# Fitting an antibody to a winged helix protein

A lone phenylalanine supplies the only aromatic ring in a patch of aliphatic, small polar and charged residues on a winged helix DNA-binding protein from Agromyces. This protein is the target, and the binder is an antibody Fv.

Target sequence: MSTITDTRSITGTRAVHAGEETERRARASIAVGRTRGYYRLLFESGPVDAATFAVLAGIPESNARAWLAEQLDAGLLRAVDAPDGTHEELLLPGEFVPILLGDRGEPELDGARRLLEQHRHELPRVLEV

Starting design: VH: QVQLQESGPGLVKPSETLSLTCTVSGFSISLYGWHWVRQAPGKGLEWLGVIYNPEITKYNTPFTSRLTISVDTSKNQFSLKLSSVTAADTAVYYCARTRGGALDHWGQGTLVTVSS VL: EIVLTQSPDFQSVTPKEKVTITCRASQSVERFLHWYQQKPDQSPKLLIKHASELVSGIPSRFSGSGSGTDFTLTINSLEAEDAATYYCQQGIGGRATFGQGTKLEIK

Predicted starting complex, target first:
Amino acid sequence: MSTITDTRSITGTRAVHAGEETERRARASIAVGRTRGYYRLLFESGPVDAATFAVLAGIPESNARAWLAEQLDAGLLRAVDAPDGTHEELLLPGEFVPILLGDRGEPELDGARRLLEQHRHELPRVLEV
Amino acid sequence: QVQLQESGPGLVKPSETLSLTCTVSGFSISLYGWHWVRQAPGKGLEWLGVIYNPEITKYNTPFTSRLTISVDTSKNQFSLKLSSVTAADTAVYYCARTRGGALDHWGQGTLVTVSS
Amino acid sequence: EIVLTQSPDFQSVTPKEKVTITCRASQSVERFLHWYQQKPDQSPKLLIKHASELVSGIPSRFSGSGSGTDFTLTINSLEAEDAATYYCQQGIGGRATFGQGTKLEIK
């Protein structure tokens, strides 16, 4: 991760500011998801579209679409085709689960831990330690 | 086109292990949750367990000591092993897929008889 | 453990009548309650998901309502083909617990 300083050009300073703002918004969105239990809903439901997620989360569909879009933009969800091929659904990759749910050694996460270890060097930036 | 198909022996001796396989066609097994549900003759539906995110399992409490659910992603199959069977395990066994918390696709079911 | 209790266990009904089946959960399942129809010698078929969302291709005479612990499946004008056993199922925690079933027969 590069160090960013004031000795860089004005253009470089703008790029650093834009990147910091994007990362702050992503972290705020992740905090919402953790507080409201959205990652457990995604983990346990499998792929869902926004309408289904809204029902499961008990929120307006517009709020569900907005939050899910933020997760996609942060690299936390993958789009997959619905089984009938008519639309896309969103999947929470299993390797992100121990980080996003908080892992305390629960046996139900054994498989997710193995996936995380296999893919640790490929994590989205917002999930890096 | 999405299909789930149960296969395995229809007759199992008491005290042995019941083994069934569900073959999935039309989509990837690694993307969903995959359940086993059974129904004894004349009785209701009984959930056995689920496997999802290839290696994460949950079992119904009465079965935790006897039940193993596993997946073979290269064959797009998941399997059930139920050890130490008795006549009480005679049932139609269904495989099913979770989508959005509901079981939206079911296999045709296969009758397994445990006979002494 | 969450227990789902359906009522009635059995009902003999006349075509065109309105039929109501209830499902009561021993603790809140929020909206994670689903309804299935099973005809003799067939696999269960999903009718209603998330308490009230009618599945595509299911006739509009079927409807669902409720949240928390008390749920209802309604068939507004019963047809002969609706003779079947109906199950509720809760999906909290990635699990799938079923009610004991309600059998409907045609008089």

The structures are computed rather than measured, as is every verdict on whether binding improves, weakens or holds. Each step mutates the working design, the best found so far. Binder residues are marked VH or VL, unmarked residues belong to the target, and numbering runs sequentially along each chain.

## 1. VH R99E

The mutation reverses a charge in CDR-H3. The starting design has no reliable placement on the target, so the arginine's partners are unknown. The variant comes out behind in the prediction and is dropped. It too lacks a settled position, leaving no contacts to explain the result.

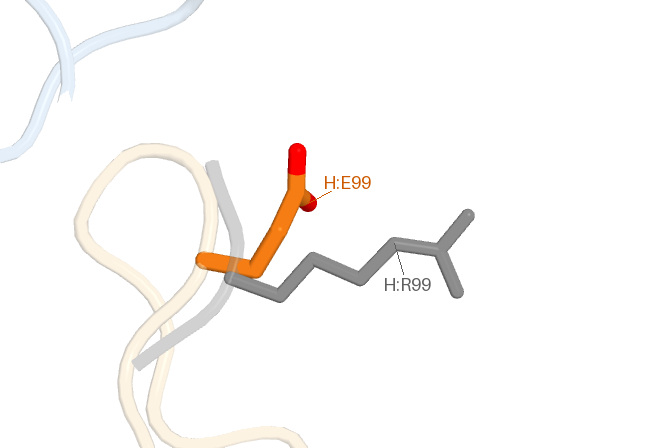
VH R99E, with the old side chain gray and the new one orange; target residues, blue in the close-ups, are too distant to appear here. In every panel, a dashed line is a polar contact in that particular model; a bond that most other predictions lack is treated as absent in the text.

## 2. VL R31N

A CDR-L1 arginine with no assignable partners becomes a shorter, neutral amide. The prediction puts this variant behind the starting design. Its placement remains uncertain, and so does the cause.

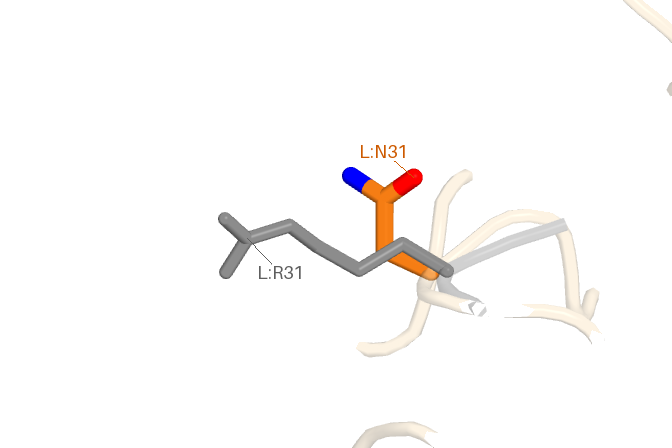
VL R31N, with the old binder overlaid on the new pose and no target residue in range.

## 3. VH G100P

Proline replaces a CDR-H3 glycine whose contacts are likewise undefined. This mutation also falls behind in the prediction. Proline may restrict the loop unfavorably, but no dependable pose emerges to support that idea.

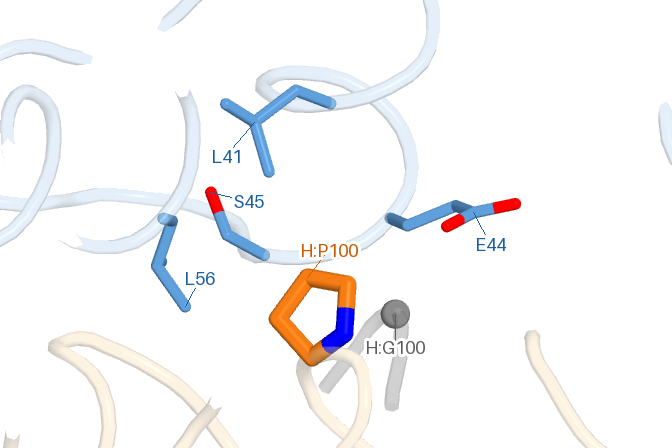
VH G100P, overlaid on the new pose beside target L41, E44, S45 and L56.

## 4. VH Y52H + VL R31Q

A CDR-H2 tyrosine becomes histidine, and the CDR-L1 arginine becomes glutamine; neither old residue has established contacts. The pair comes out about level in the prediction, and the starting design stays. VH H52 grazes F43 and E44, while VL Q31 just reaches V55, perhaps too lightly to matter.

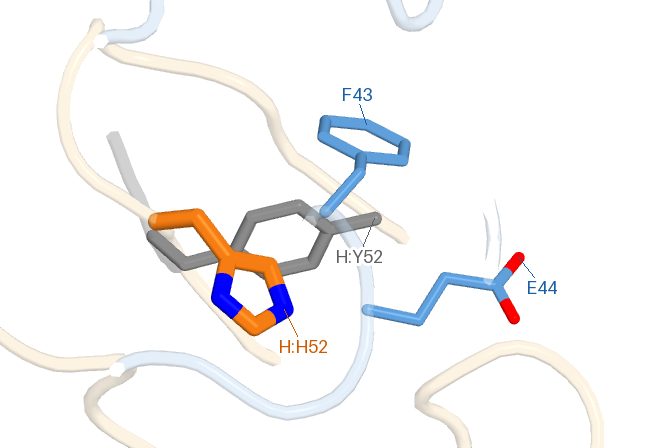
VH Y52H beside target F43 and E44.

## 5. VH I56L + VH R99N

Leucine moves a side-chain branch in CDR-H2, and asparagine removes a CDR-H3 charge, again with no known contacts to lose. The combination trails in the prediction and is set aside. The binder still has no clear position, and the two effects cannot be separated.

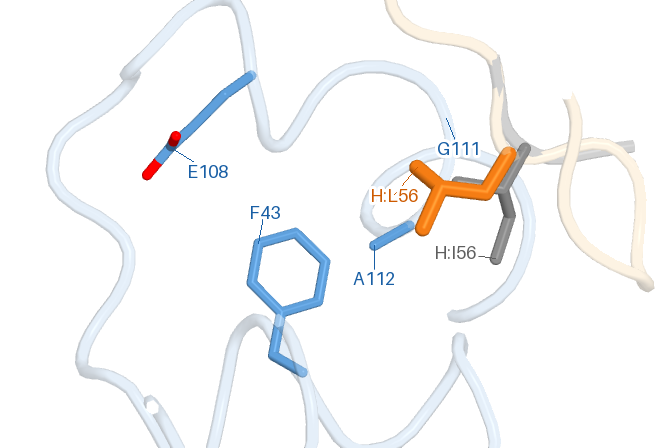
VH I56L, overlaid on the new pose near target F43, E108, G111 and A112.

## 6. VH R99Y + VH G101L

In the still unplaced CDR-H3, tyrosine replaces arginine and leucine replaces glycine. The pair comes out far ahead in the prediction and becomes the working design.

VH Y99 lies against V48 in a target loop and E89 in a strand, forming a hydrogen bond with the latter. VH L101 nestles against the helical residues E44, S45 and L56. Both side chains offer nonpolar surface to bury, and the tyrosine adds a polar attachment. Together they probably anchor the loop, although this step cannot divide the credit.

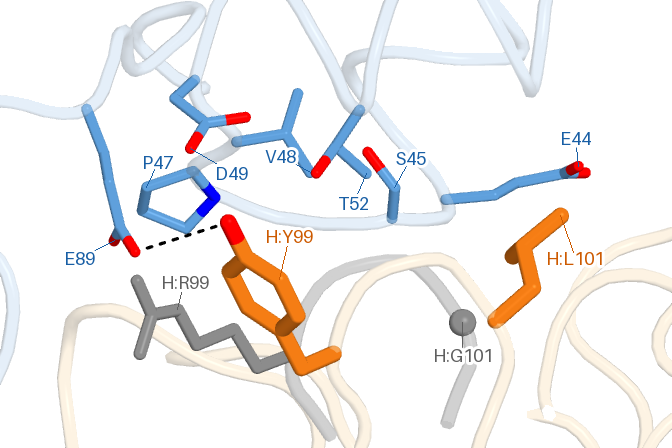
VH R99Y + VH G101L among target E44, S45, P47, V48, D49, T52 and E89.

## 7. VH L101V

Valine replaces the leucine that spans E44, S45 and L56. The prediction places it far behind, so leucine stays. VH V101 retains only a glancing contact with L56. Valine is hydrophobic too, but shorter and branched nearer the backbone, which suggests that this position needs reach.

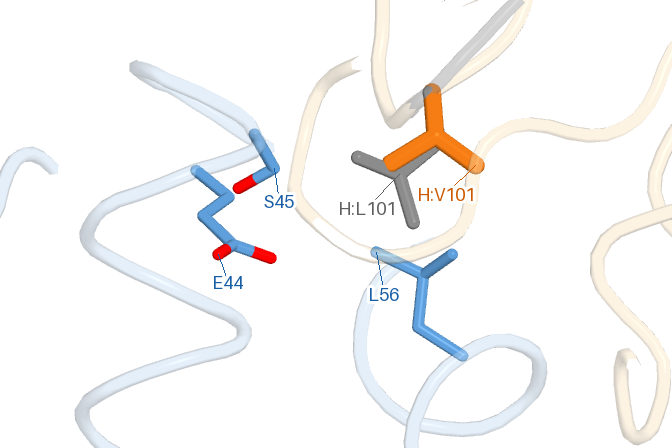
VH L101V facing target E44, S45 and L56.

## 8. VL H50E

The CDR-L2 histidine resting on V55 and L56 becomes glutamate. The variant lands far behind in the prediction. VL E50 merely brushes T52, and the binder shifts. VH Y32 gains contact with V80 and a hydrogen bond to the D81 backbone, and VH Y52 moves from E44 to G46. Meanwhile VH F27 loses P83 and VH Y99 loses V48. A carboxylate is probably a poor partner for the nonpolar surface that histidine covers.

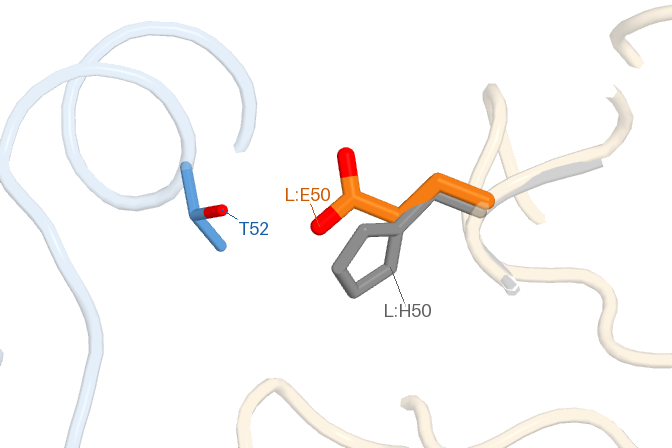
VL H50E near target T52, with the old binder overlaid on the new pose.

## 9. VH K58Y + VH Y99N

Tyrosine replaces a CDR-H2 lysine that forms a salt bridge with E44 but lies near the like-charged R40. Asparagine replaces the tyrosine on V48 and E89. In the prediction, the pair falls far behind. The binder no longer has a dependable pose, which could reflect loss of the salt bridge, the ring or both.

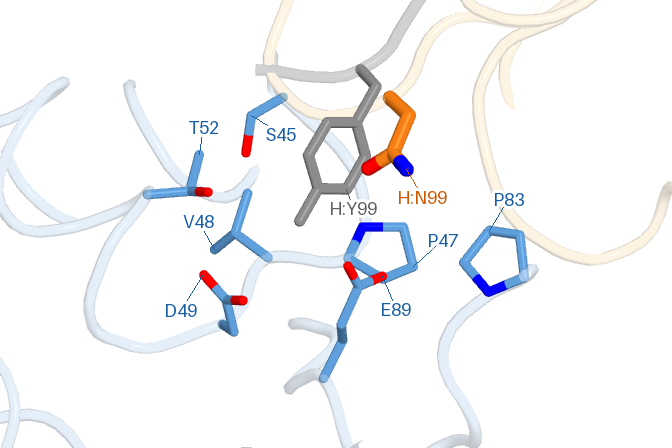
VH Y99N with target residues including P47, V48, D49 and E89.

## 10. VH E55W + VL H50V

Tryptophan replaces a CDR-H2 glutamate that touches G111 and forms a salt bridge with R114, while valine replaces the histidine on V55 and L56. The prediction is roughly a tie, and neither mutation is kept. VH W55 finds no lasting partner, VL V50 holds V55, and VH K58 gains a salt bridge with E108. That pairing may offset the losses, or the R114 bridge may contribute little.

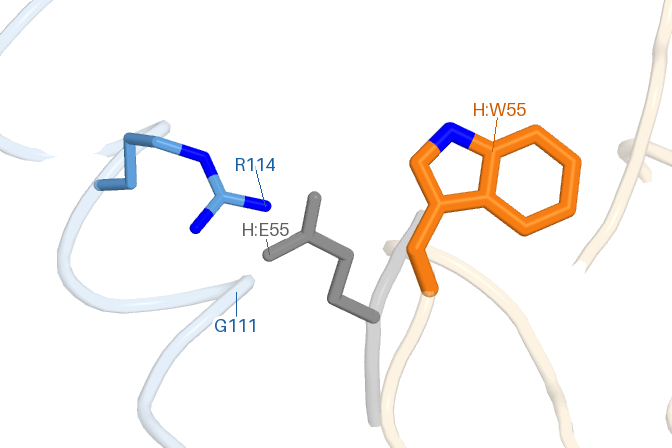
VH E55W beside target G111 and R114.

## 11. VH T57H

A CDR-H2 threonine that skims E108 becomes histidine. The variant runs about level in the prediction and is not adopted. Histidine makes similarly faint contact with E108, as might be expected at the rim of an interface.

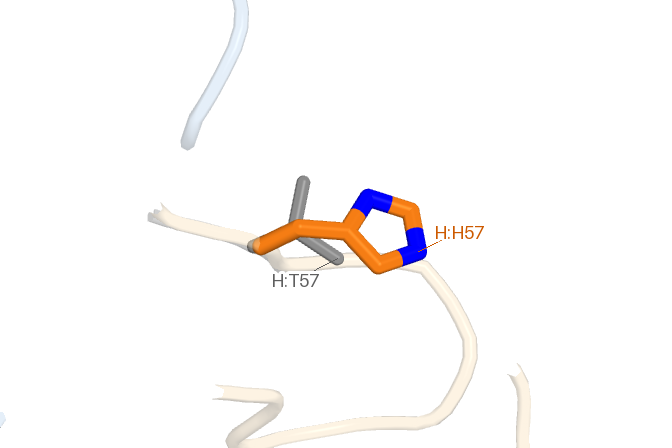
VH T57H, with no target residue near enough to be drawn.

## 12. VH L101H + VL H50F

Histidine replaces the leucine on E44, S45 and L56, and phenylalanine replaces the histidine on V55 and L56. Together they come out far behind in the prediction. Yet both positions keep their partners, VL F50 adds T52, and VH R97 gains P83. The contacts do not explain the loss. Burying a polar imidazole in place of leucine may be costly, but neither mutation is tested alone.

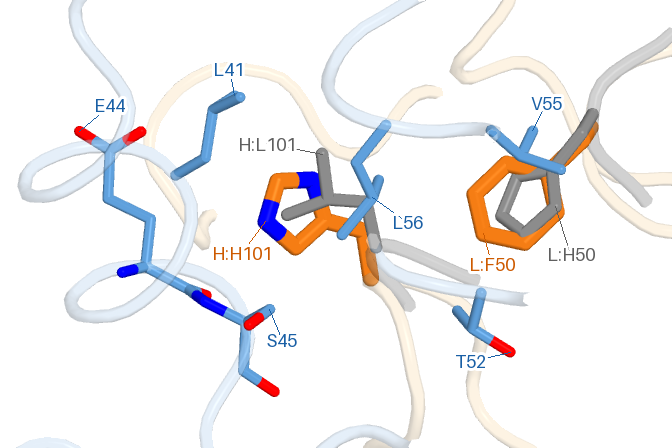
VH L101H + VL H50F among target L41, E44, S45, T52, V55 and L56.

## 13. VH T57H + VL G94K

Histidine again replaces the threonine near E108, now with lysine replacing a CDR-L3 glycine that grazes E44. The prediction leaves this pair far behind. The backbone of VH H57 forms a hydrogen bond with that of E108, VL K94 hardly engages E44, and VH Y99 loses V48. Since VH T57H alone changes little, suspicion falls on VL G94K, which may remove needed flexibility without gaining a salt bridge.

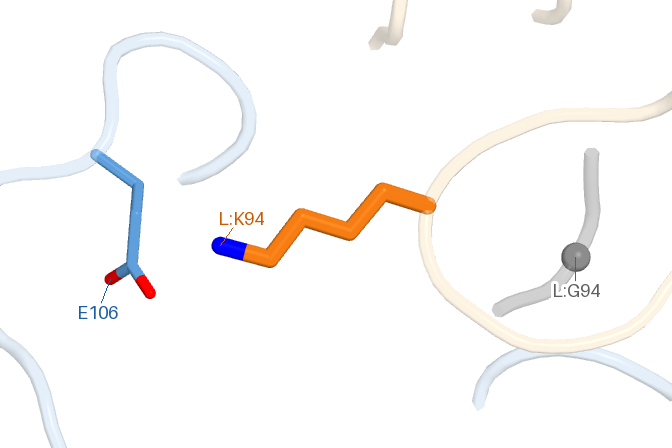
VL G94K near target E106, with the old binder overlaid on the new pose.

## 14. VH G33N

Asparagine replaces a CDR-H1 glycine that has no consistent target contact. The mutation comes out ahead in the prediction and joins the working design. VH N33 forms a hydrogen bond with the E44 backbone. VH Y32 also settles against E89, while VH Y99 gives up its hydrogen bond to that residue. The short amide probably helps by securing a stretch of helix that VH L101 already touches.

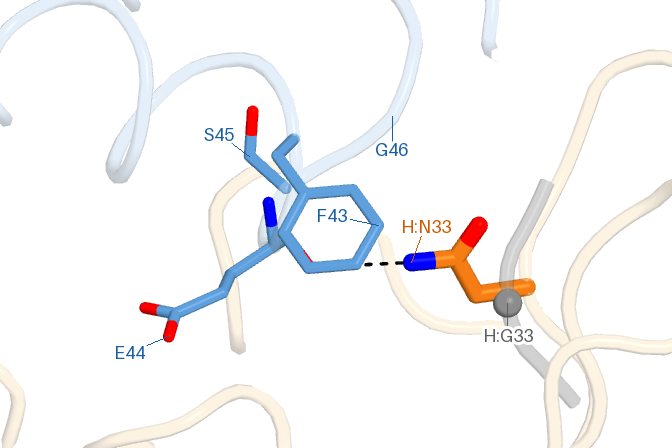
VH G33N alongside target F43, E44, S45 and G46.

## 15. VH G100V + VH L101W

Valine replaces a glycine in light contact with S45, V48, T52 and L56, and tryptophan replaces the leucine on E44, S45 and L56. The bulkier loop finishes far behind in the prediction. VH V100 meets T52 and L56, and VH W101 lies on L41 and L56. VH Y99 regains its hydrogen bond to E89 but loses V48 and a hydrogen bond to the D49 backbone, while VH Y32 loses its packing against E89. The added bulk seems to displace neighboring contacts.

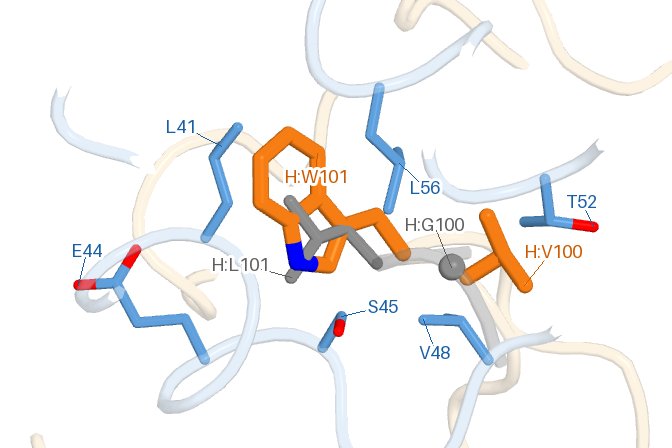
VH G100V + VH L101W among target L41, E44, S45, V48, T52 and L56.

## 16. VH L101T + VL G93N

Threonine replaces the same leucine, and asparagine replaces a CDR-L3 glycine at the edge of E44. The pair comes out behind in the prediction and is discarded. VH T101 only brushes L56, and VL N93 remains marginal to E44. VH Y99 gains a hydrogen bond to D49, but VL F32 loses L41. Like valine, threonine probably lacks reach, although the VL mutation may also contribute.

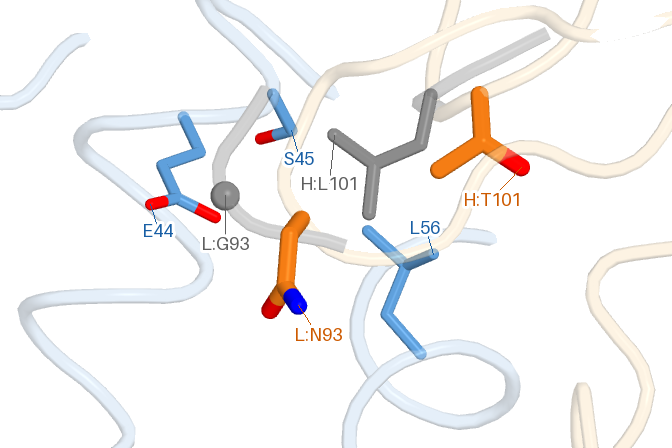
VH L101T + VL G93N with target E44, S45 and L56.

## What the target asks of a binder

The best design carries VH G33N + VH R99Y + VH G101L and comes out far ahead of the start in the prediction, with a confidently modelled interface.

Final design: VH: QVQLQESGPGLVKPSETLSLTCTVSGFSISLYNWHWVRQAPGKGLEWLGVIYNPEITKYNTPFTSRLTISVDTSKNQFSLKLSSVTAADTAVYYCARTYGLALDHWGQGTLVTVSS VL: EIVLTQSPDFQSVTPKEKVTITCRASQSVERFLHWYQQKPDQSPKLLIKHASELVSGIPSRFSGSGSGTDFTLTINSLEAEDAATYYCQQGIGGRATFGQGTKLEIK

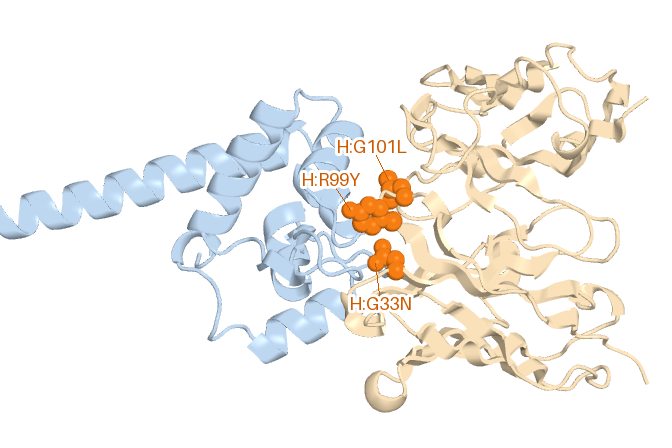
The final complex, with the target pale blue, the binder pale orange and side chains that differ from the start as orange spheres.

The predictions favor a CDR-H3 with tyrosine at VH 99, covering V48, T52 and E89 and hydrogen bonding to the D49 backbone, and a nonpolar side chain of leucine's reach at VH 101, spanning E44, S45 and L56. A small amide at VH 33 adds a hydrogen bond to the E44 backbone.

Inherited residues surround this center. VH Y52 and VH I56 meet the aromatic F43, VH Y32 covers P47, P83 and E89, and VH K58 pairs with E108. VL F32 lies on L41 and L56, and VL H50 on V55 and L56.

The predictions disfavor shortening VH 101 or placing an acid at VL 50. On the less certain evidence of paired mutations, they also discourage polar side chains at VH 101, extra bulk across VH 100 and VH 101, and lysine at VL 94. They favor side chains that fit while preserving their neighbors' packing, since extra contacts alone do not put a design ahead.